# Minibinder designs against Ketogulonicigenium phosphoenolpyruvate carboxykinase

The target was a protein annotated as phosphoenolpyruvate carboxykinase from Ketogulonicigenium, possibly a single domain of it. Its binding site was an exposed stretch of strands and the neighboring loops and helices, approached by an 84-residue minibinder. All structures and binding effects described here were computed, and none was tested experimentally.

Target sequence: MRIAAQLLTGLALAAGLAAPAMAQSQRNTAGVDIGAVCPSGFTSTATAATVPVLAWTDHVPASPGFGFATRANVNVPAGSGDLVLTLTRPTLDGGTTQEQFRQQINGQGVSAFAYTFATPDETVAGTWRLVAEAGGAQIYTAEVTVYTPGANDSLIASCS

Starting binder: MEKFKNLPNIYATGSELPDLGVKEFKVTKIKKNVIVVKFKDENGDSNQIFHSSEDPDELDEMTKEELKEFAKELIEEYIEELKQ

Folding the sequences together gives this model.
Amino acid sequence: MRIAAQLLTGLALAAGLAAPAMAQSQRNTAGVDIGAVCPSGFTSTATAATVPVLAWTDHVPASPGFGFATRANVNVPAGSGDLVLTLTRPTLDGGTTQEQFRQQINGQGVSAFAYTFATPDETVAGTWRLVAEAGGAQIYTAEVTVYTPGANDSLIASCS
Amino acid sequence: MEKFKNLPNIYATGSELPDLGVKEFKVTKIKKNVIVVKFKDENGDSNQIFHSSEDPDELDEMTKEELKEFAKELIEEYIEELKQ
Repeated sequence: MRIAAQLLTGLALAAGLAAPAMAQSQRNTAGVDIGAVCPSGFTSTATAATVPVLAWTDHVPASPGFGFATRANVNVPAGSGDLVLTLTRPTLDGGTTQEQFRQQINGQGVSAFAYTFATPDETVAGTWRLVAEAGGAQIYTAEVTVYTPGANDSLIASCS
Repeated sequence: MEKFKNLPNIYATGSELPDLGVKEFKVTKIKKNVIVVKFKDENGDSNQIFHSSEDPDELDEMTKEELKEFAKELIEEYIEELKQ
């Protein structure tokens, strides 16, 4: 057991106390954070960047009004145009469909996105994939597992 | 006439807004006091508008037709703000 002396001073104590890295999401190639959003998080004053995240997870229940948020630090090259987000999501008939969203980010910025499952055809379990591109170049990707919740789903129960 | 309070998690769809190039939109109540309006703009890009009502009974008493007209107003305001 390393004890109080290590907490007082010393480089070994500092190395053992550098735990804030565990509190941050592990980003993929583009540093994408993914979180579940309660229905109550979607309000007229919330933005994709400010919507309250219930839990940092890439597993989100297919429940009406639930959703997810993604946040990524990006560098959009000058002259490449807008960042276009293509969401590929499953459909009720077992296929997929795509939706495009557009963001005006130039240079260094935050690509913040949120999506709510508003209708039955949007509340579909499966793999949801988000691809962000600018000037034809991929800037980041994210995958969200939208799952069929059980009767006592803990994330759903955590929403008010 | 159906009222929004009797349409649990059901959406209303609307006709196009020809001045703005919006061909269709959907309005859904995701909570008692919150609606989301989803539409495709003239470029085919998806957009989402969230509206929180301070008086949820006002939303609940809207007919489907009234809800569509409210959504058109929200879309028009949203698109005008984007033109700035």

At the start, the binder's second, third and fourth strands made most of the contacts, reaching target residues around Phe42, Phe101 and Thr116.

## Arg26, Leu38 and Asn52

The first design combined lysine 26 to arginine, lysine 38 to leucine and serine 52 to asparagine, and predicted affinity worsened sharply. No reliable binding pose emerged. On the binder's third strand, Lys38 had formed a salt bridge with target Glu122 and a hydrogen bond to the Thr116 backbone. Leucine can do neither, a plausible cause, since the other replaced residues had made little contact.

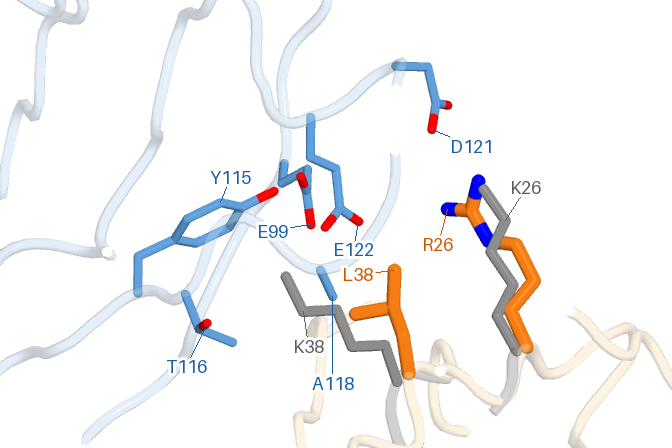
Lysine 26 to arginine and lysine 38 to leucine, overlaid on the earlier pose near target Thr116 and Glu122, with old side chains gray, new ones orange and target residues blue. In every panel, a dashed line is a polar contact in that particular model; only those that persist from model to model count as bonds in the text.

## Asp38, Arg48 and Leu50

With lysine 38 to aspartate, glutamine 48 to arginine and phenylalanine 50 to leucine, expected affinity fell steeply. Again the pose was uncertain. Aspartate would put a negative charge beside target Glu122. The other mutations replaced a hydrogen-bond partner of the target's Ala114 backbone and a ring resting on its Phe42, Thr43 and Thr116, so any of them could have contributed.

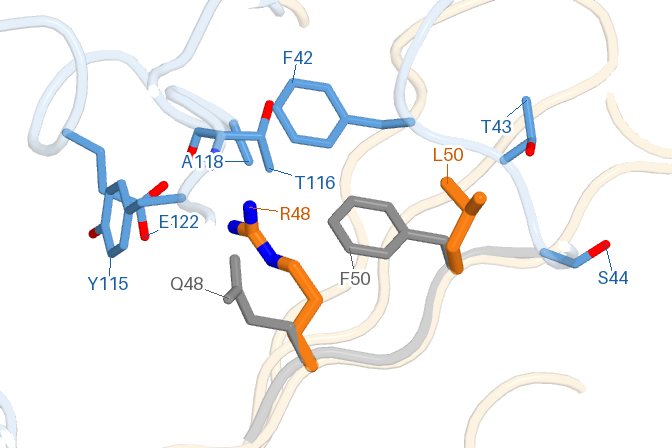
Phenylalanine 50 to leucine and glutamine 48 to arginine, overlaid on the earlier pose near target Phe42 and Thr116.

## Asn45

Carrying aspartate 45 to asparagine, the binder was predicted to bind about as well as the starting design. This fourth-strand residue traded its salt bridge with target Arg102 for a hydrogen bond, suggesting that the charge was dispensable.

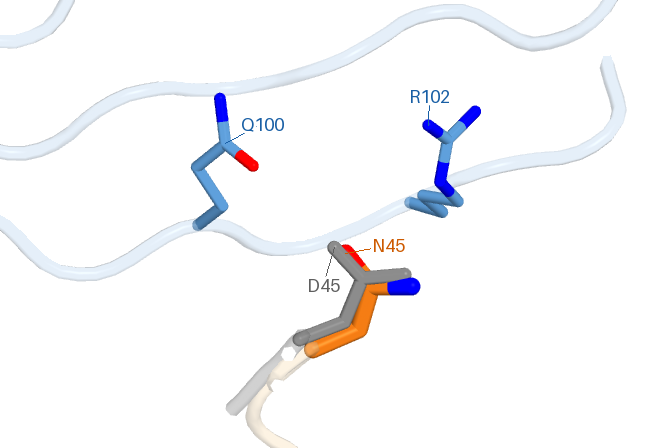
Aspartate 45 to asparagine beside target Gln100 and Arg102.

## Val30, Arg38 and Asp52

Under isoleucine 30 to valine, lysine 38 to arginine and serine 52 to aspartate, the modeled interaction suffered badly. Arg38 kept the bonds to target Glu122 and Thr116, and Asp52 hydrogen-bonded to target Ser44. However, the shorter Val30 lost contact with target Phe42 and Gly65, and the binder shifted. Preserving the positive charge was not enough in this combination.

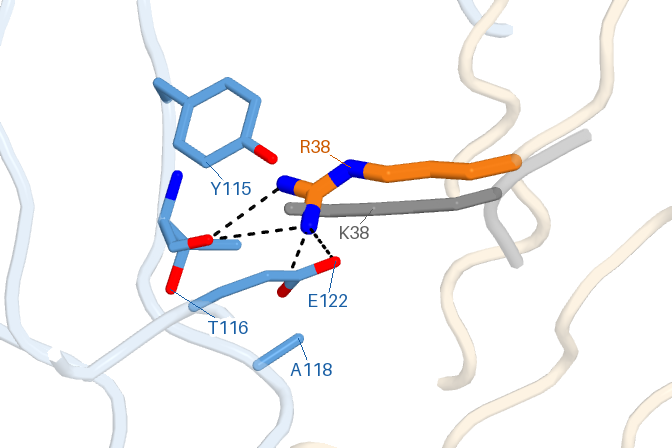
Lysine 38 to arginine near target Thr116 and Glu122.

## Asn31

There was reason to expect stronger binding from lysine 31 to asparagine, which became the best design so far. On the second strand, lysine had touched target Pro39 and Ser40 and bonded to the Ser160 backbone. Asparagine instead hydrogen-bonded to the Pro39 backbone, which a short amide may reach with less loss of flexibility.

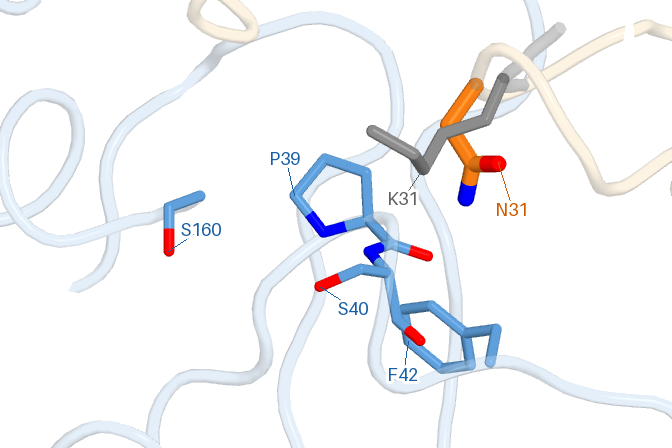
Lysine 31 to asparagine near target Pro39, Ser40 and Ser160.

## Tyr45

For aspartate 45 to tyrosine, the prediction was essentially unchanged affinity. The ring lay against target Val84, Gln100 and Arg102, perhaps just compensating for the lost salt bridge. It was not kept.

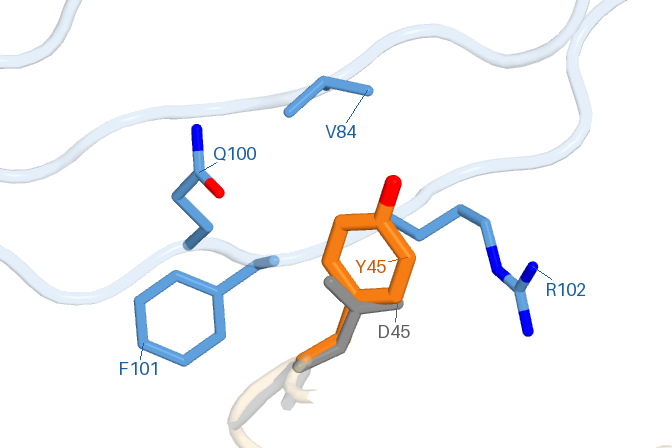
Aspartate 45 to tyrosine near target Val84, Gln100 and Arg102.

## Ile31, Ser38 and Ile58

Asparagine 31 to isoleucine, lysine 38 to serine and glutamate 58 to isoleucine greatly worsened predicted affinity. No dependable pose was found. Isoleucine lacks the amide that probably bonded to target Pro39, and serine cannot form a salt bridge with target Glu122. Binder position 58, in a helix, had made no steady contact.

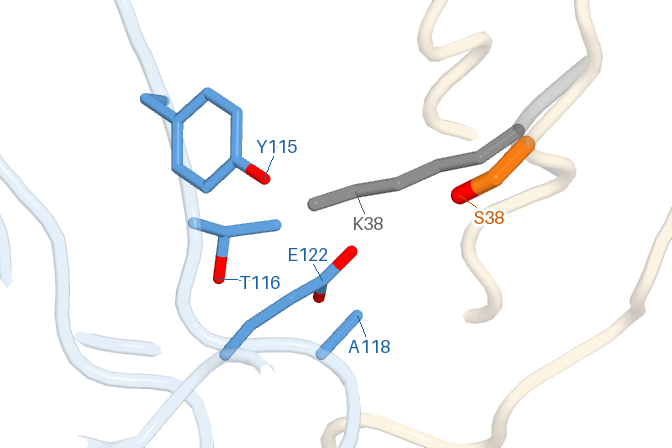
Lysine 38 to serine near target Thr116 and Glu122.

## Ala34, Phe45 and Tyr51

With valine 34 to alanine, aspartate 45 to phenylalanine and histidine 51 to tyrosine, expected affinity rose, and this became the best design so far. Phe45 nestled against target Val84, Gln100, Phe101 and Arg102, while Ala34 and Tyr51 only grazed the target. Binder Gln48 and Ser52 gained hydrogen bonds to target Thr116 and Ser44, respectively. The ring may have helped, but tyrosine there had been neutral, and no mutation could be credited alone.

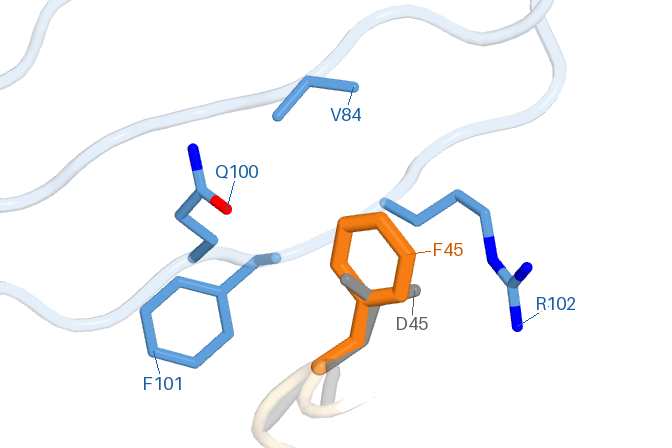
Aspartate 45 to phenylalanine near target Val84, Gln100, Phe101 and Arg102.

## Ser28

Carrying threonine 28 to serine, the binder was predicted to match the best design so far. Both second-strand residues touched target Ala118 and hydrogen-bonded to its backbone, so threonine's methyl group apparently added little.

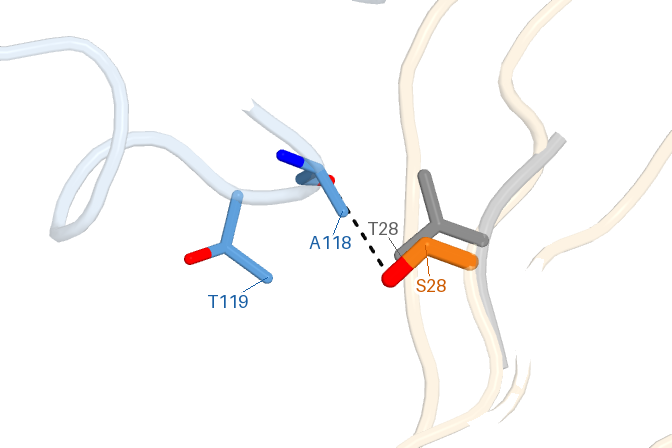
Threonine 28 to serine beside target Ala118 and Thr119.

## Asp43

Asparagine 43 to aspartate left the modeled interaction about as strong. This binder loop residue went from brushing target Arg102 to forming a salt bridge with it, possibly one too exposed to water to matter.

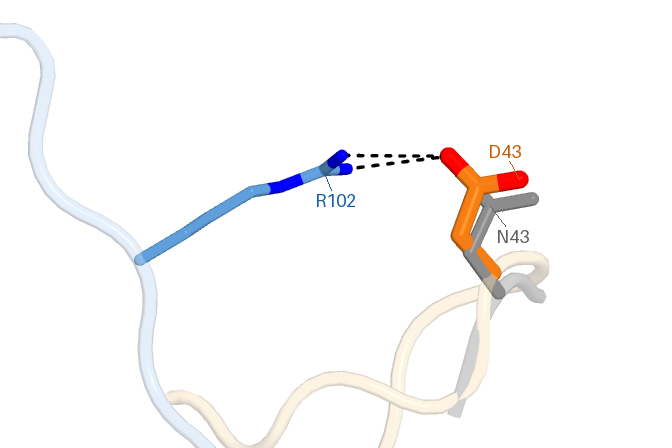
Asparagine 43 to aspartate beside target Arg102.

## Met50

Phenylalanine 50 to methionine was expected to make binding neither stronger nor weaker. The flexible chain kept contact with target Phe42 and exchanged Thr116 for Thr47. Gains and losses elsewhere seemed to balance, and phenylalanine stayed.

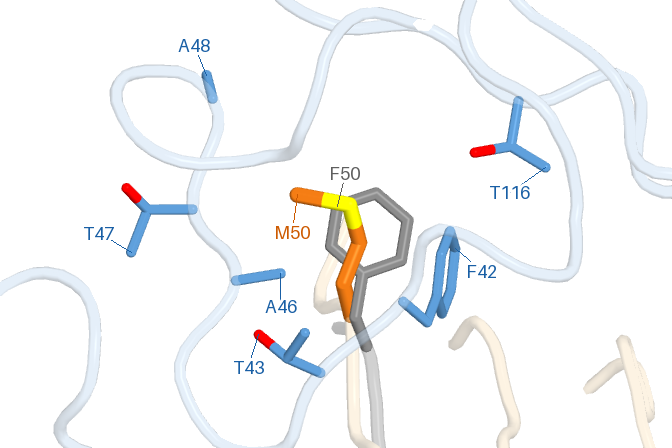
Phenylalanine 50 to methionine near target Phe42, Thr47 and Thr116.

## Met31, Trp45 and Met58

For asparagine 31 to methionine, phenylalanine 45 to tryptophan and glutamate 58 to methionine, the prediction was a large loss of affinity. The binder had no trustworthy pose. Methionine removed the amide near target Pro39, and tryptophan may have been too bulky beside target Phe101, but these explanations could not be separated.

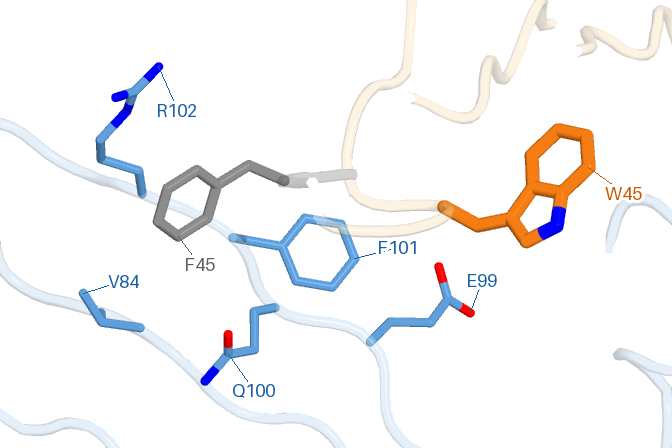
Phenylalanine 45 to tryptophan, overlaid on the earlier pose near target Val84, Phe101 and Arg102.

## Lys52

Serine 52 to lysine worsened predicted affinity. On the fourth strand, serine had hydrogen-bonded to both the backbone and side chain of target Ser44. Lysine retained only the contact with target Thr43, so the lost bonds probably explained the decline in this pose.

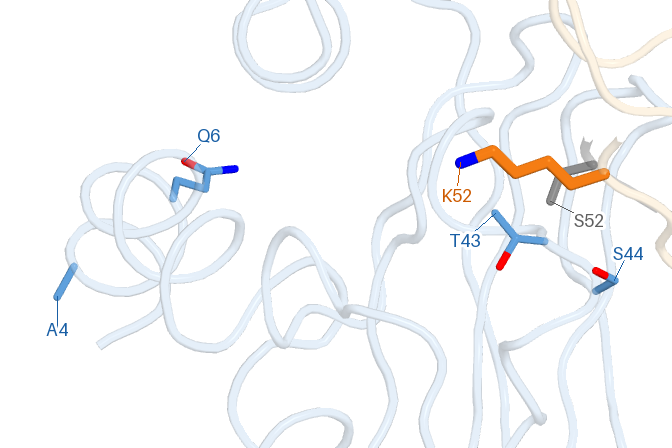
Serine 52 to lysine near target Thr43 and Ser44.

## His38, His46 and Trp62

With lysine 38 to histidine, serine 46 to histidine and methionine 62 to tryptophan, expected affinity fell a long way. The pose shifted, and His38, shorter and usually uncharged, lost the bonds to target Glu122 and Thr116. His46 kept its backbone pairing with target Gln100 but lost the hydrogen bond to Glu99. Trp62 made no lasting contact.

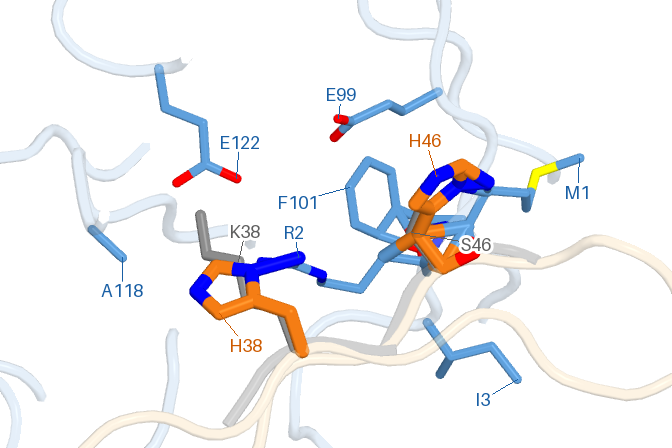
Serine 46 to histidine and lysine 38 to histidine near target Glu99, Phe101 and Glu122.

## Leu46, Gln51 and Gln52

Carrying serine 46 to leucine, tyrosine 51 to glutamine and serine 52 to glutamine, the binder was predicted to be weaker than the best design so far. Leu46 could not hydrogen-bond to the side chain of target Glu99, and Gln52 lost the bonds to target Ser44. Either loss might have mattered, while position 51 remained peripheral.

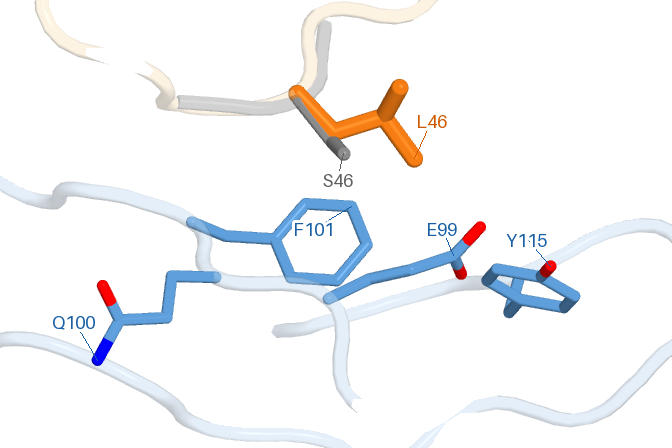
Serine 46 to leucine near target Glu99, Gln100 and Phe101.

## Arg34, Trp50 and Lys52

The modeled interaction benefited from alanine 34 to arginine, phenylalanine 50 to tryptophan and serine 52 to lysine, giving a new best design so far. Where phenylalanine had touched target Phe42 and Thr116, the larger Trp50 spanned Phe42, Ala46, Thr47, Val51 and Ala114 and hydrogen-bonded to Thr116. Binder Arg34 bonded to the target's Ser40 backbone.

The pose shifted, bringing binder Lys26 to target Thr119 and Glu122. Lys52, unfavorable alone, now made a backbone hydrogen bond to target Ser44. The gain probably arose from the other mutations or the combination.

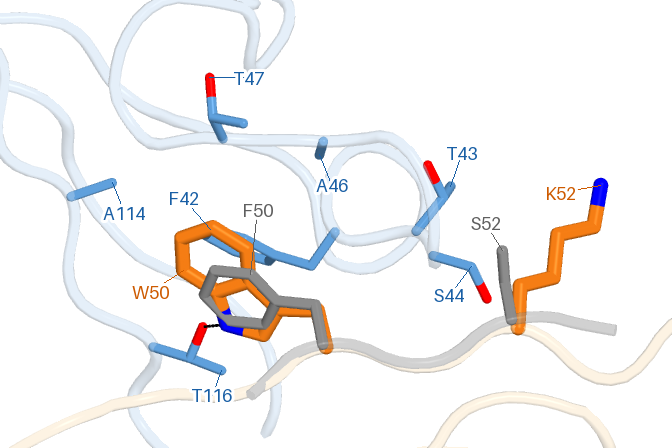
Phenylalanine 50 to tryptophan and serine 52 to lysine near target Phe42, Ser44 and Thr116.

## Leu1

Methionine 1 to leucine was expected to leave binding about the same. Neither residue at the binder's N-terminus steadily touched the target, and methionine stayed.

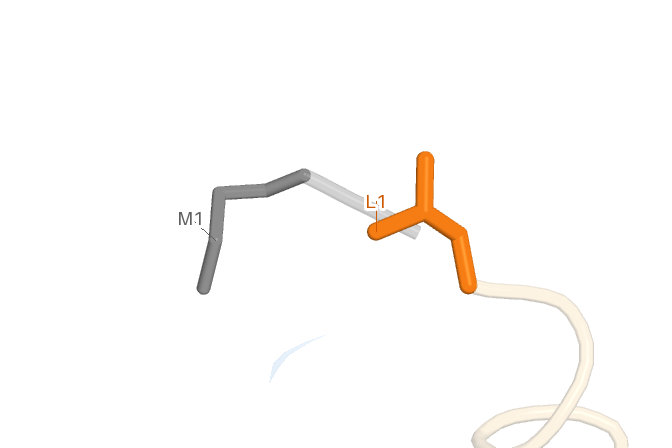
Methionine 1 to leucine, with the old binder overlaid on the new pose and no target residue close enough to draw.

## The resulting binder and its interface

The best design overall carried Asn31, Arg34, Phe45, Trp50, Tyr51 and Lys52. It had a confidently modeled interface and was predicted to bind far better than the start.

Final binder: MEKFKNLPNIYATGSELPDLGVKEFKVTKINKNRIVVKFKDENGFSNQIWYKSEDPDELDEMTKEELKEFAKELIEEYIEELKQ

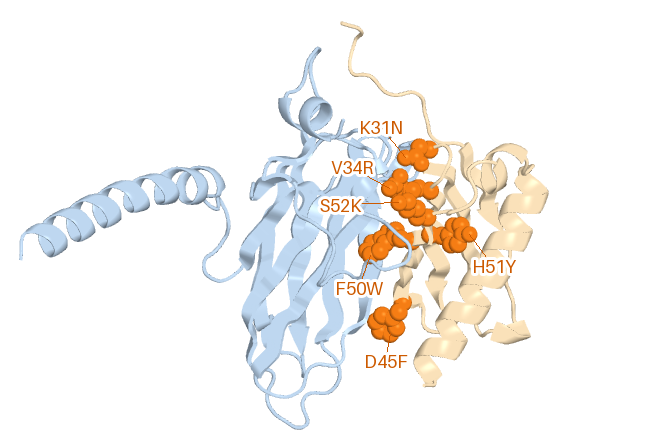
The final complex, with the target pale blue, the binder pale orange and side chains differing from the start as orange spheres.

The predictions favored keeping binder Lys38 against target Glu122 and Thr116. Every design replacing it fared far worse, although each carried other mutations. Along the fourth strand, they favored phenylalanine at 45 beside target Phe101, a small serine at 46 paired with Gln100, glutamine at 48 bonding to the Ala114 and Thr116 backbones, and tryptophan at 50 over the largely nonpolar patch around Phe42.

Near target Pro39 and Ser40, the predictions favored asparagine at binder position 31 and, in combination, arginine at 34. Position 52 depended on context, with serine preferred to lysine before Arg34 and Trp50 arrived. Acidic residues facing target Arg102 offered no clear advantage. Nonpolar residues at 31, bulky ones at 46 and tryptophan at 45 appeared only in combinations predicted to bind worse, making them tentative choices to avoid.